# Side-chain swaps in a nanobody against methylthioribulose-1-phosphate dehydratase

Target, methylthioribulose-1-phosphate dehydratase from Microcystis aeruginosa: MSDPRLSLVAAARKFYQLGWMLGTAGNLSAKVDDHSFWITASGKSKGKLTEQDFVRVELTGKVRELAHRDNRPSAETSIHQVIYCLFPQAQACYHVHSVEANLVSRFARGDKLSLPPLEMLKGLGIWVENPQVFMPVFANYLDVPKIAAEIESRFSTFPPEIPALLISYHGVTVWGESLETTENYLEIVEYIFRYLVAAYQVKPC

Starting binder, a 115-residue nanobody (VHH): QLQLVESGGGLVQAGGSMRLSCAASRNIALFRMGWHRQAPGKQRELVAKIFITLTTYADSVKGRFTISRDNTKNTVYLQMNSLKVEDTAVYYCAAFDYKEGKDYWGQGTQVTVSS

Co-folded model of the target and the binder:
């Protein structure tokens, strides 16, 4: 069992440079074992992140280990808890606030966003002709546990088609079976969002 | 593999309070726990559920009922306040194990609210 924090630091710096984690926005986590994960501490700049800027949290929410005593887990820890509990195979969970994720929130209909039938969907595990795939969309609340409760309630009945969800006017969360896979999923999802934004600007003739 | 035993039901006057308990035979910290109820001639309905610290309530009980858990006792509670005659039902404890994908149910406890 290796310590994922160096890999999470590298991912955070990359995502910061891509404009997805500006300010102190976003949170990254990775499993340590079946019962706990490292998550970015609250209020930390993702462009300057170090291994000391993480909190180890049990799936139950109990803080297990602090790299620094003043750290607090991300305010959005409950969403990561839900993802790991619902998807036991998940090894990492990434949440970012891209401009494109916020813009495509406008294109959602009800509680889902229709994804264009791009080849990139194969990278999310969709290997069908003319795919009709939706990203689940959740309302944004100041009370993050309320968002987490809605995710748990919906996904327990209606599992998502892809390992991603959008929180309206907030950001996107992706998860995967490895840190590398999770990073690839995020890049694919952000590519799709950029496509949707660009397509809105290019009217069909 | 998991046994759930409800207790605390009975007769109560409208406006009164009652607390139901559900004792589990093993650790339930990562289970979705819930209370469902079934009134005579009605379908079973979700009343409240708790997953980790996340709670959800049916609209008909919001503000009156509170679900909680004590993981050291492997026990889930339903505190029912401001009871109404329409709360009369058999109340069932339910557990769902996301890891194995299995549901578990208790045998139920009767709650009767008299006017």
């Amino acid at each position: 069992m290796s310590d994922p924090r160096l890999s999470l630091v590298a991912a955070a710096r990359k995502f910061y440079q891509l404009g997805w984690m500006l300010g102190t926005a976003g949170n990254l986590s990775a499993k340590v074992d079946d019962h706990s994960f490292w998550i970015t501490a609250s209020g930390k700049s993702k462009g300057k992140l170090t291994e000391q800027d993480f909190v180890r949290v049990e799936l139950t929410g109990k803080v297990r280990e602090l790299a620094h005593r003043d750290n607090r887990p991300s305010a959005e820890t409950s969403i990561h808890q839900v993802i790991y509990c619902l998807f036991p195979q998940a090894q990492a969970c990434y949440h970012v606030h891209s401009v494109e994720a916020n813009l495509v929130s406008r294109f959602a209909r009800g509680d889902k966003l229709s994804l264009p039938p791009l080849e990139m969907l194969k990278g999310l595990g969709i290997w069908v002709e003319n795919p009709q795939v939706f990203m689940p969309v959740f309302a944004n609340y100041l009370d993050v546990p309320k968002i987490a409760a809605e995710i748990e309630s919906r996904f327990s009945t209606f599992p998502p088609e892809i390992p991603a969800l959008l929180i309206s006017y907030h950001g996107v969360t992706v998860w995967g079976e490895s840190l590398e896979t999770t990073e690839n999923y995020l890049e694919i999802v952000e590519y799709i969002f950029r496509y949707l934004v660009a397509a809105y600007q290019v009217k069909p003739c | 593999q998991l046994q759930l035993v409800e207790s605390g039901g009975g007769l109560v006057q409208a406006g009164g309070s009652m607390r139901l308990s559900c004792a589990a035979s093993r650790n339930i910290a990562l289970f979705r726990m819930g209370w469902h109820r079934q009134a005579p001639g009605k379908q079973r309905e979700l009343v409240a559920k708790i997953f980790i610290t996340l709670t959800t309530y049916a609209d008909s009980v919001k503000g009156r009922f509170t679900i909680s858990r004590d993981n050291t006792k492997n026990t889930v509670y339903l505190q029912m306040n401001s009871l109404k005659v329409e709360d009369t039902a058999v109340y069932y404890c339910a557990a769902f194990d996301y890891k194995e994908g299995k549901d578990y149910w208790g045998q139920g406890t009767q709650v009767t609210v008299s006017s």

The site on the target was largely helical. It combined a mostly nonpolar patch (Gln81, Val82, Cys85 and Leu86, bordered by loop residues Leu59, Thr60 and Pro88) with a helical face running from Pro145, Ala148 and Ala149 to the polar Glu152, Ser153 and Ser156. The nanobody met it with its binding loops, CDR1, CDR2 and CDR3. Numbering is sequential along each chain and follows no antibody scheme.

All structures and binding outcomes described here were computed predictions, and none was measured. Each mutant was built on the best design so far, the incumbent, and compared with it.

## CDR1 and the contacts around target Glu152

The first mutant was A29V/L30H, in CDR1. Binder Ala29 had grazed target Thr60, while Leu30 had rested against Leu59 and Thr60. In the prediction, the mutant came out far behind the starting design. It could not be placed reliably on the target, so its contacts were unknown. A polar histidine may have suited target Leu59 less well than leucine did, but its effect could not be separated from that of the valine.

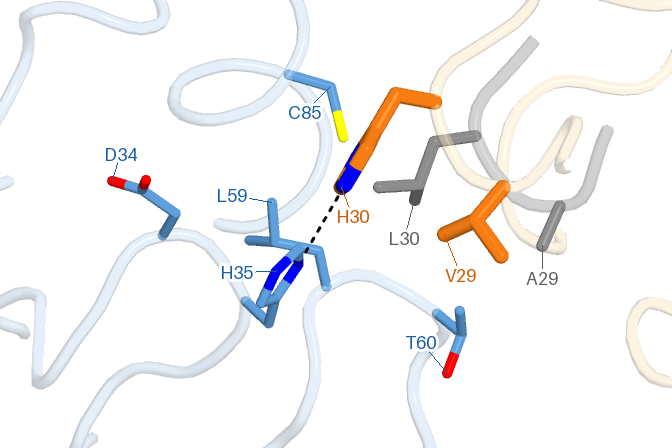
L30H and A29V near target Leu59, Thr60 and Cys85, with old side chains in gray, new ones in orange and target residues in blue. The close-ups each come from a single predicted structure, whose polar contacts are dashed; the text counts only contacts that most of the models share.

L30V/R32S/K49D/Y98R altered Leu30 again, along with the binder's polar contacts. Arg32 and Lys49 had formed salt bridges with target Glu152 and hydrogen bonds to Ser156 and Ser153, respectively. Binder Tyr98 had lain against Leu86, Glu152 and Ser156 and hydrogen-bonded to Glu152. Predicted binding was greatly diminished, and no dependable bound arrangement emerged. Putting an aspartate where lysine had paired with Glu152 plausibly turned attraction into repulsion, although any of the swaps could have contributed.

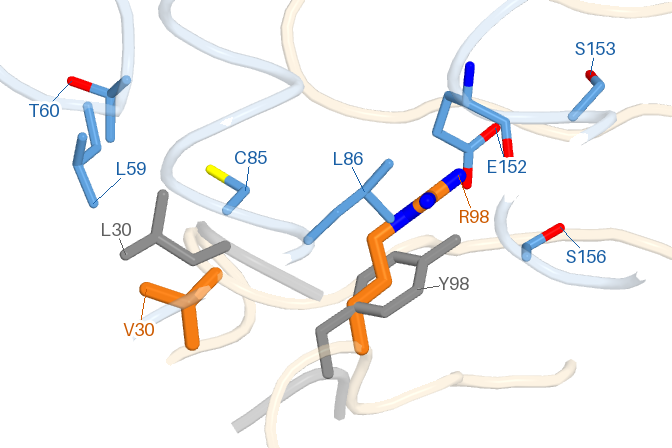
Y98R and L30V, overlaid on the earlier design's pose, with target Leu59, Thr60, Leu86 and Glu152.

R32N/K49I was confined to the binder residues that had made salt bridges with target Glu152. With these swaps introduced, the model gave much looser binding and left the nanobody's position uncertain. Neither asparagine nor isoleucine is charged, so the glutamate had probably lost its electrostatic partners.

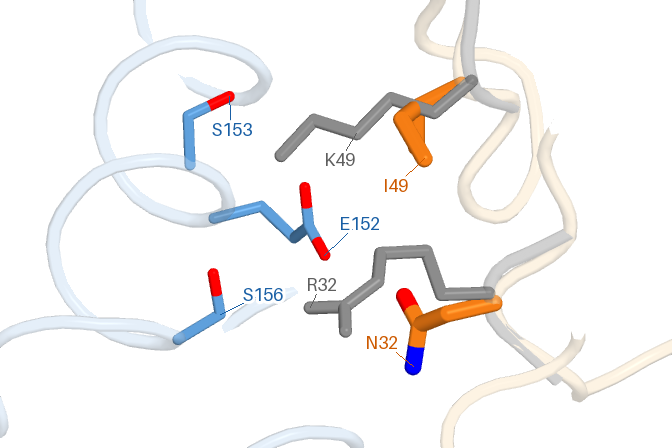
R32N and K49I, overlaid on the earlier design's pose, with target Glu152, Ser153 and Ser156.

R32A/K49N replaced the same partners of target Glu152 with a methyl group and a short amide. Computed binding was far worse than that of the incumbent, again without a credible complex. These results suggested that the site needed a positive charge from at least one of the two binder positions, without showing which.

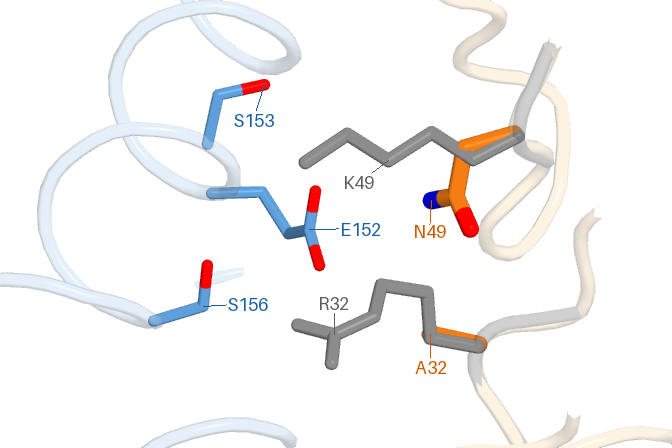
K49N and R32A, superimposed on the earlier design's pose, beside target Glu152, Ser153 and Ser156.

## CDR2 and CDR3 around target Cys85

F51N/Y98V changed two aromatic binder residues. Phe51 had contacted target Val82, Cys85 and Glu152, and Tyr98 had spanned Leu86, Glu152 and Ser156. Binding was expected to decrease sharply relative to the incumbent, which was still the starting design. No trustworthy geometry was obtained. The smaller side chains probably covered less nonpolar surface, and valine had no hydroxyl to offer Glu152.

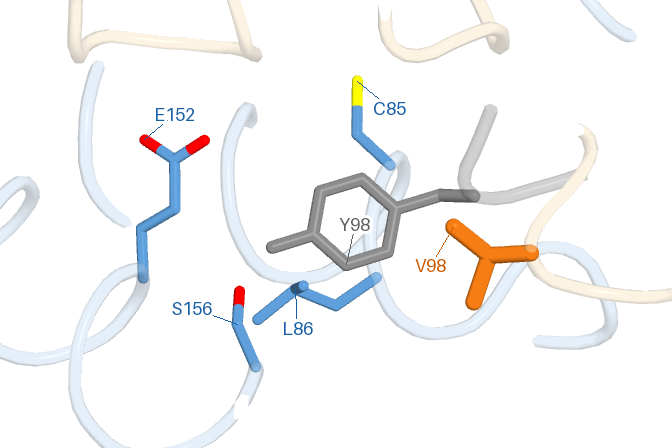
Y98V with target Cys85, Leu86, Glu152 and Ser156.

I52L exchanged one isomer for another in CDR2, where binder Ile52 had sat against target Thr60 and Gln81. The swap appeared beneficial to predicted binding, and the mutant became the incumbent. Leu52 kept Gln81 but traded Thr60 for Cys85, and neighbouring binder Phe51 gained contact with target Leu86. Leucine branches one carbon farther from the backbone, which may have let the loop settle more closely onto the helix without giving up hydrophobic character.

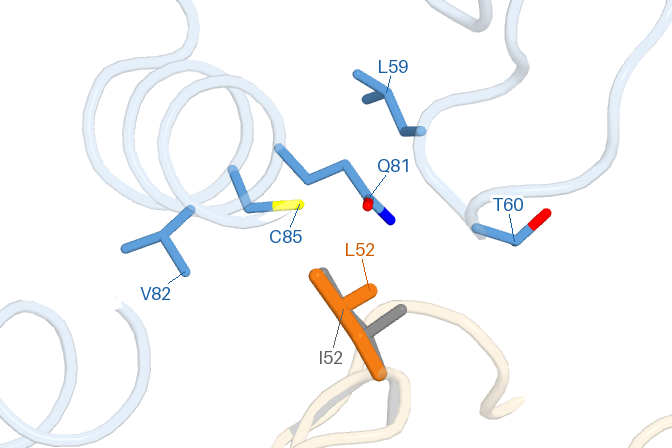
I52L with target Thr60, Gln81, Val82 and Cys85.

R32T/F51L/T53D/F96R was built on the Leu52 design. There, binder Arg32 had paired with target Glu152, and Phe51 had touched Val82, Cys85, Leu86 and Glu152, while Thr53 and Phe96 had no consistent contact. The mutant came out ahead in the prediction, and all four swaps were carried forward.

Thr32 hydrogen-bonded to target Glu152, Leu51 retained Cys85 and Glu152, Arg96 brushed Ser156, and Asp53 found no steady partner. Binder Lys49 moved its hydrogen bond from Ser153 to Ser156, and Tyr98 shifted its packing from Glu152 to Cys85 and Pro88 while keeping its hydrogen bond. No single swap could be credited. A charge at position 32 was evidently dispensable in this setting, perhaps because Lys49 still paired with the glutamate.

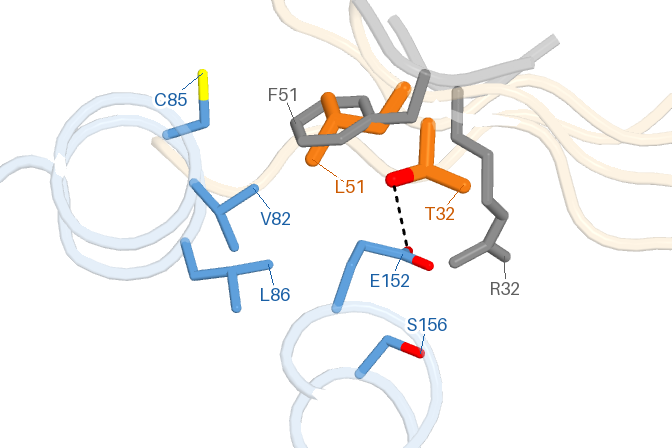
F51L and R32T with target Val82, Cys85, Leu86, Glu152 and Ser156.

## The nonpolar contacts from target Gln81 to Ala149

In L51I/L52K/L54I/R96E, three CDR2 leucines changed together. Binder Leu51 had met target Cys85 and Glu152, Leu52 had met Gln81 and Cys85, and Leu54 had covered Pro145, Ala148 and Ala149. Arg96 had only skimmed Ser156. Modelled binding was severely diminished, and the complex was too uncertain to read. Possible causes included a charge at the packed position 52, poorly fitting isoleucines and a new acidic group in the vicinity of target Glu152.

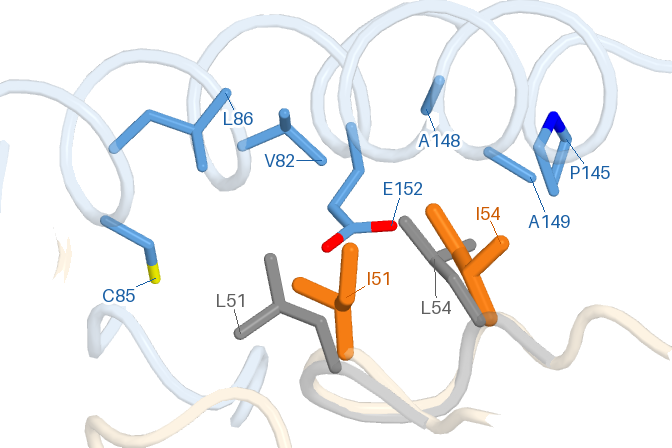
L51I and L54I, overlaid on the earlier design's pose, with target Cys85, Pro145, Ala148, Ala149 and Glu152.

L54M changed only the binder leucine that had covered target Pro145, Ala148 and Ala149. Introducing it gave looser predicted binding, and it was not kept. Met54 held on to the alanines and reached Val82, but lost Pro145. Compact, branched leucine may have matched this surface of small side chains better than the longer, more flexible methionine.

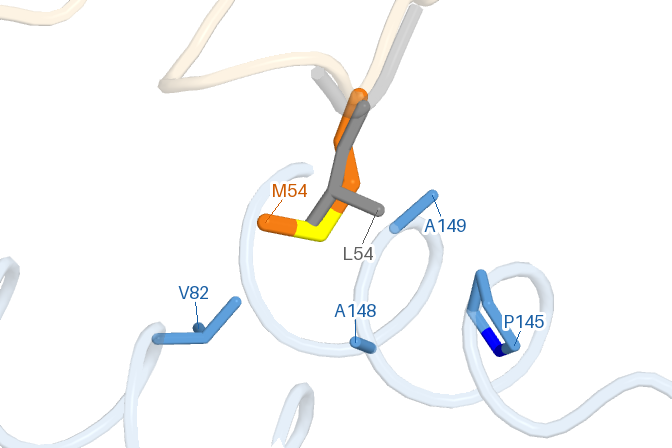
L54M with target Val82, Pro145, Ala148 and Ala149.

L30K/L51M/R96T/Y98N involved all three loops. Binder Leu30 had leaned on target Leu59, Leu51 on Cys85 and Glu152, and Arg96 lightly on Ser156. Tyr98 had covered Cys85, Leu86 and Pro88 while hydrogen-bonding to Glu152. Predicted binding was much worse than that of the incumbent, with no reliable placement. Making positions 30 and 98 more polar probably weakened nonpolar packing, though the individual effects were unresolved.

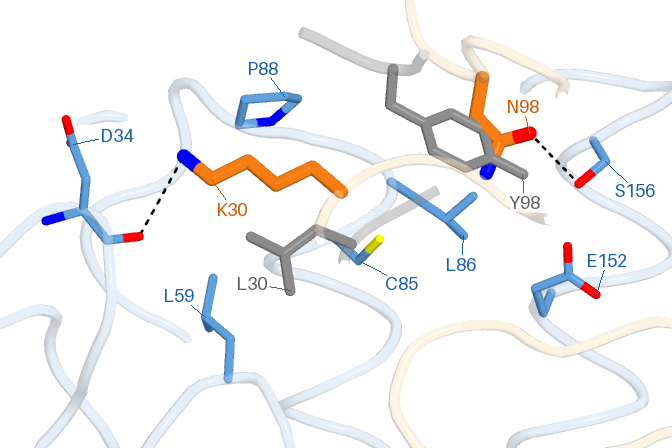
Y98N and L30K with target Leu59, Cys85, Leu86, Pro88 and Glu152.

L52R put a long, positive side chain where binder Leu52 had nestled against target Gln81 and Cys85. Binding was expected to fall steeply relative to the incumbent. The model offered no convincing complex, but the loss could be assigned to this one swap. Arginine was probably too large or too costly to strip of water here, a reading consistent with the earlier mutant containing Lys52.

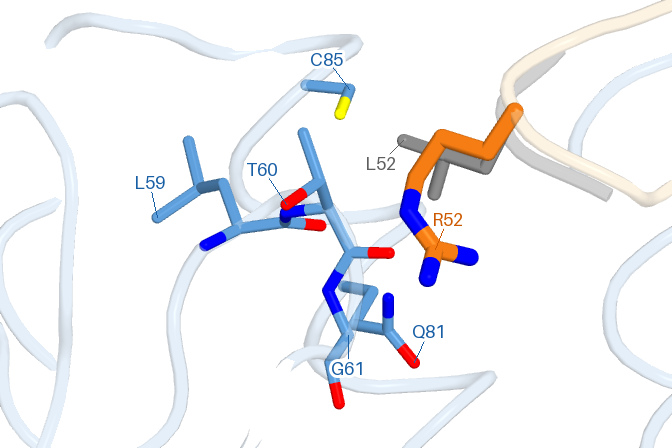
L52R, superimposed on the earlier design's pose, with target Leu59, Thr60, Gln81 and Cys85.

L54I/Y98M replaced binder Leu54, on target Pro145, Ala148 and Ala149, and Tyr98, which had linked Cys85, Leu86 and Pro88 to Glu152. The pair appeared strongly detrimental to computed binding. Ile54 lost Pro145, Met98 touched only Leu86, and the hydrogen bonds to Glu152 from binder positions 98 and 32 disappeared. Although the swaps were not separated, hydrophobicity alone seemed insufficient: isoleucine differs from leucine in shape, and methionine lacks both the ring and the hydroxyl of tyrosine.

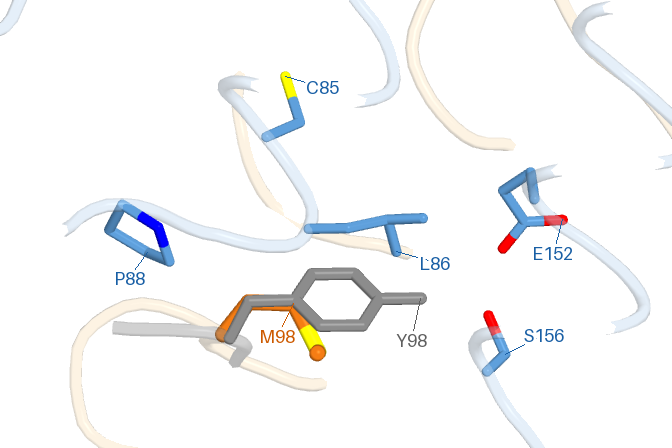
Y98M with target Cys85, Leu86, Pro88 and Glu152.

## The rim and its neighbouring contacts

A29N added an amide at the edge of the interface, where binder Ala29 had just reached target Thr60. The mutant came out about level with the incumbent in the prediction and was not adopted. Asn29 made the same marginal contact, suggesting that the amide found nothing useful to engage.

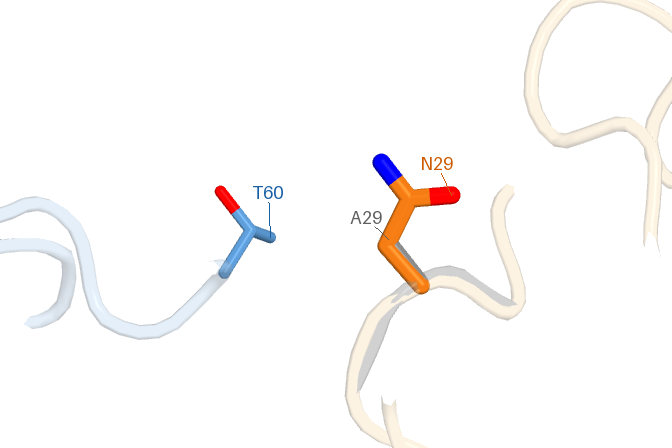
A29N beside target Thr60.

F31M/G101Q changed binder residues in CDR1 and CDR3 that had made no persistent contact with the target. Predicted binding was enhanced, and this mutant became the incumbent. Met31 likewise had no steady partner, and Gln101 lightly touched target Leu86. So faint a contact did not explain the gain, and neither swap was tested alone.

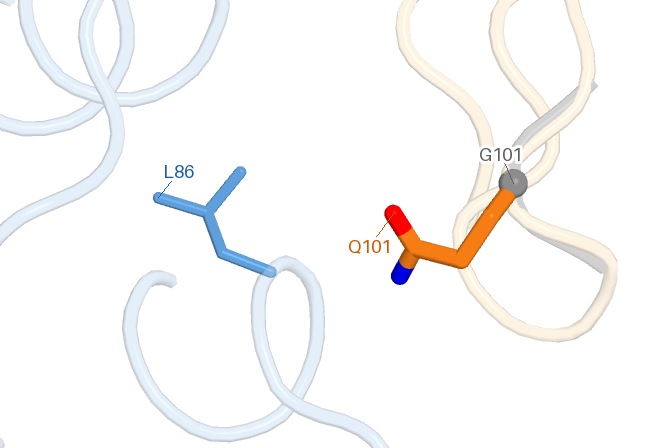
G101Q beside target Leu86.

T32K/L51F/L52I/Q101K introduced two lysines and restored the starting residues at positions 51 and 52. Binder Thr32 had hydrogen-bonded to target Glu152, Leu51 had contacted Cys85 and Glu152, Leu52 had contacted Gln81 and Cys85, and Gln101 had grazed Leu86. Modelled binding was worse than that of the incumbent, which was retained.

Lys32 lay against target Glu152 and formed a salt bridge with it, Phe51 added Val82, Ile52 traded Cys85 for Thr60, and Lys101 had no stable contact. Elsewhere in the binder, Leu30 regained Thr60, Tyr98 moved its packing from Cys85 to Glu152, and Lys49 lost both its contact with Ser153 and its hydrogen bond to Ser156. The added salt bridge apparently did not make up for the losses around Cys85 and the serines.

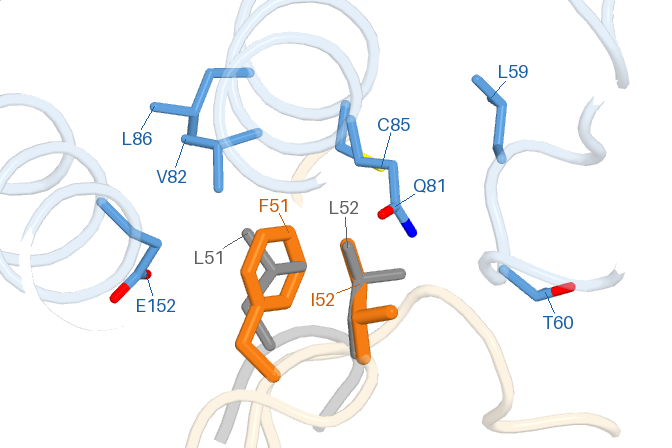
L52I and L51F with target Thr60, Gln81, Val82, Cys85 and Glu152.

## The whole interface

The best design overall carried F31M/R32T/F51L/I52L/T53D/F96R/G101Q. It was predicted to bind far better than the starting nanobody, and its interface was modelled with moderate confidence.

Final binder sequence: QLQLVESGGGLVQAGGSMRLSCAASRNIALMTMGWHRQAPGKQRELVAKILLDLTTYADSVKGRFTISRDNTKNTVYLQMNSLKVEDTAVYYCAARDYKEQKDYWGQGTQVTVSS

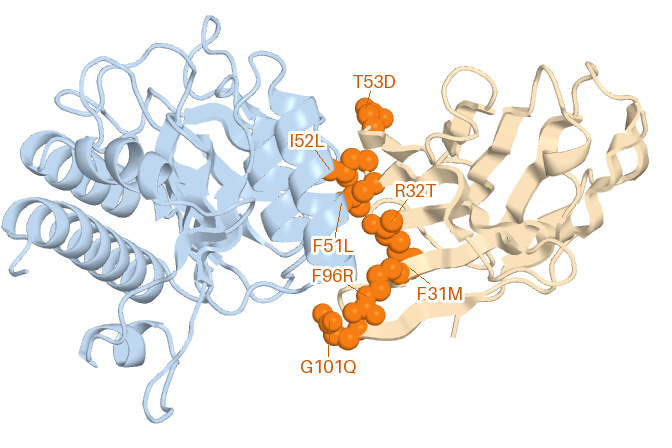
The whole final complex, with the target in pale blue, the binder in pale orange and side chains that differ from the start as orange spheres.

The predictions favored a binder that combined well-fitted nonpolar side chains with polar partners for target Glu152. Leucines carried much of the packing: binder Leu30 on target Leu59 and Cys85, Leu51 on Cys85 and Glu152, Leu52 on Gln81 and Cys85, and Leu54 on Pro145, Ala148 and Ala149. The preference for leucine was clearest at positions 52 and 54, where single swaps tested it.

Around target Glu152, the favored arrangement was a positive Lys49, which also engaged Ser153 and Ser156, with hydrogen bonds from Thr32 and Tyr98. The tyrosine also covered target Cys85, Leu86 and Pro88, and binder Lys99 added packing against Pro88. Every mutant that replaced Leu30, Lys49 or Tyr98 was predicted to bind far worse, although each carried other swaps too.

The predictions argued against removing the positive charges at both 32 and 49, placing a long cationic side chain at 52, giving up the tyrosine at 98, or treating leucine, isoleucine and methionine as interchangeable.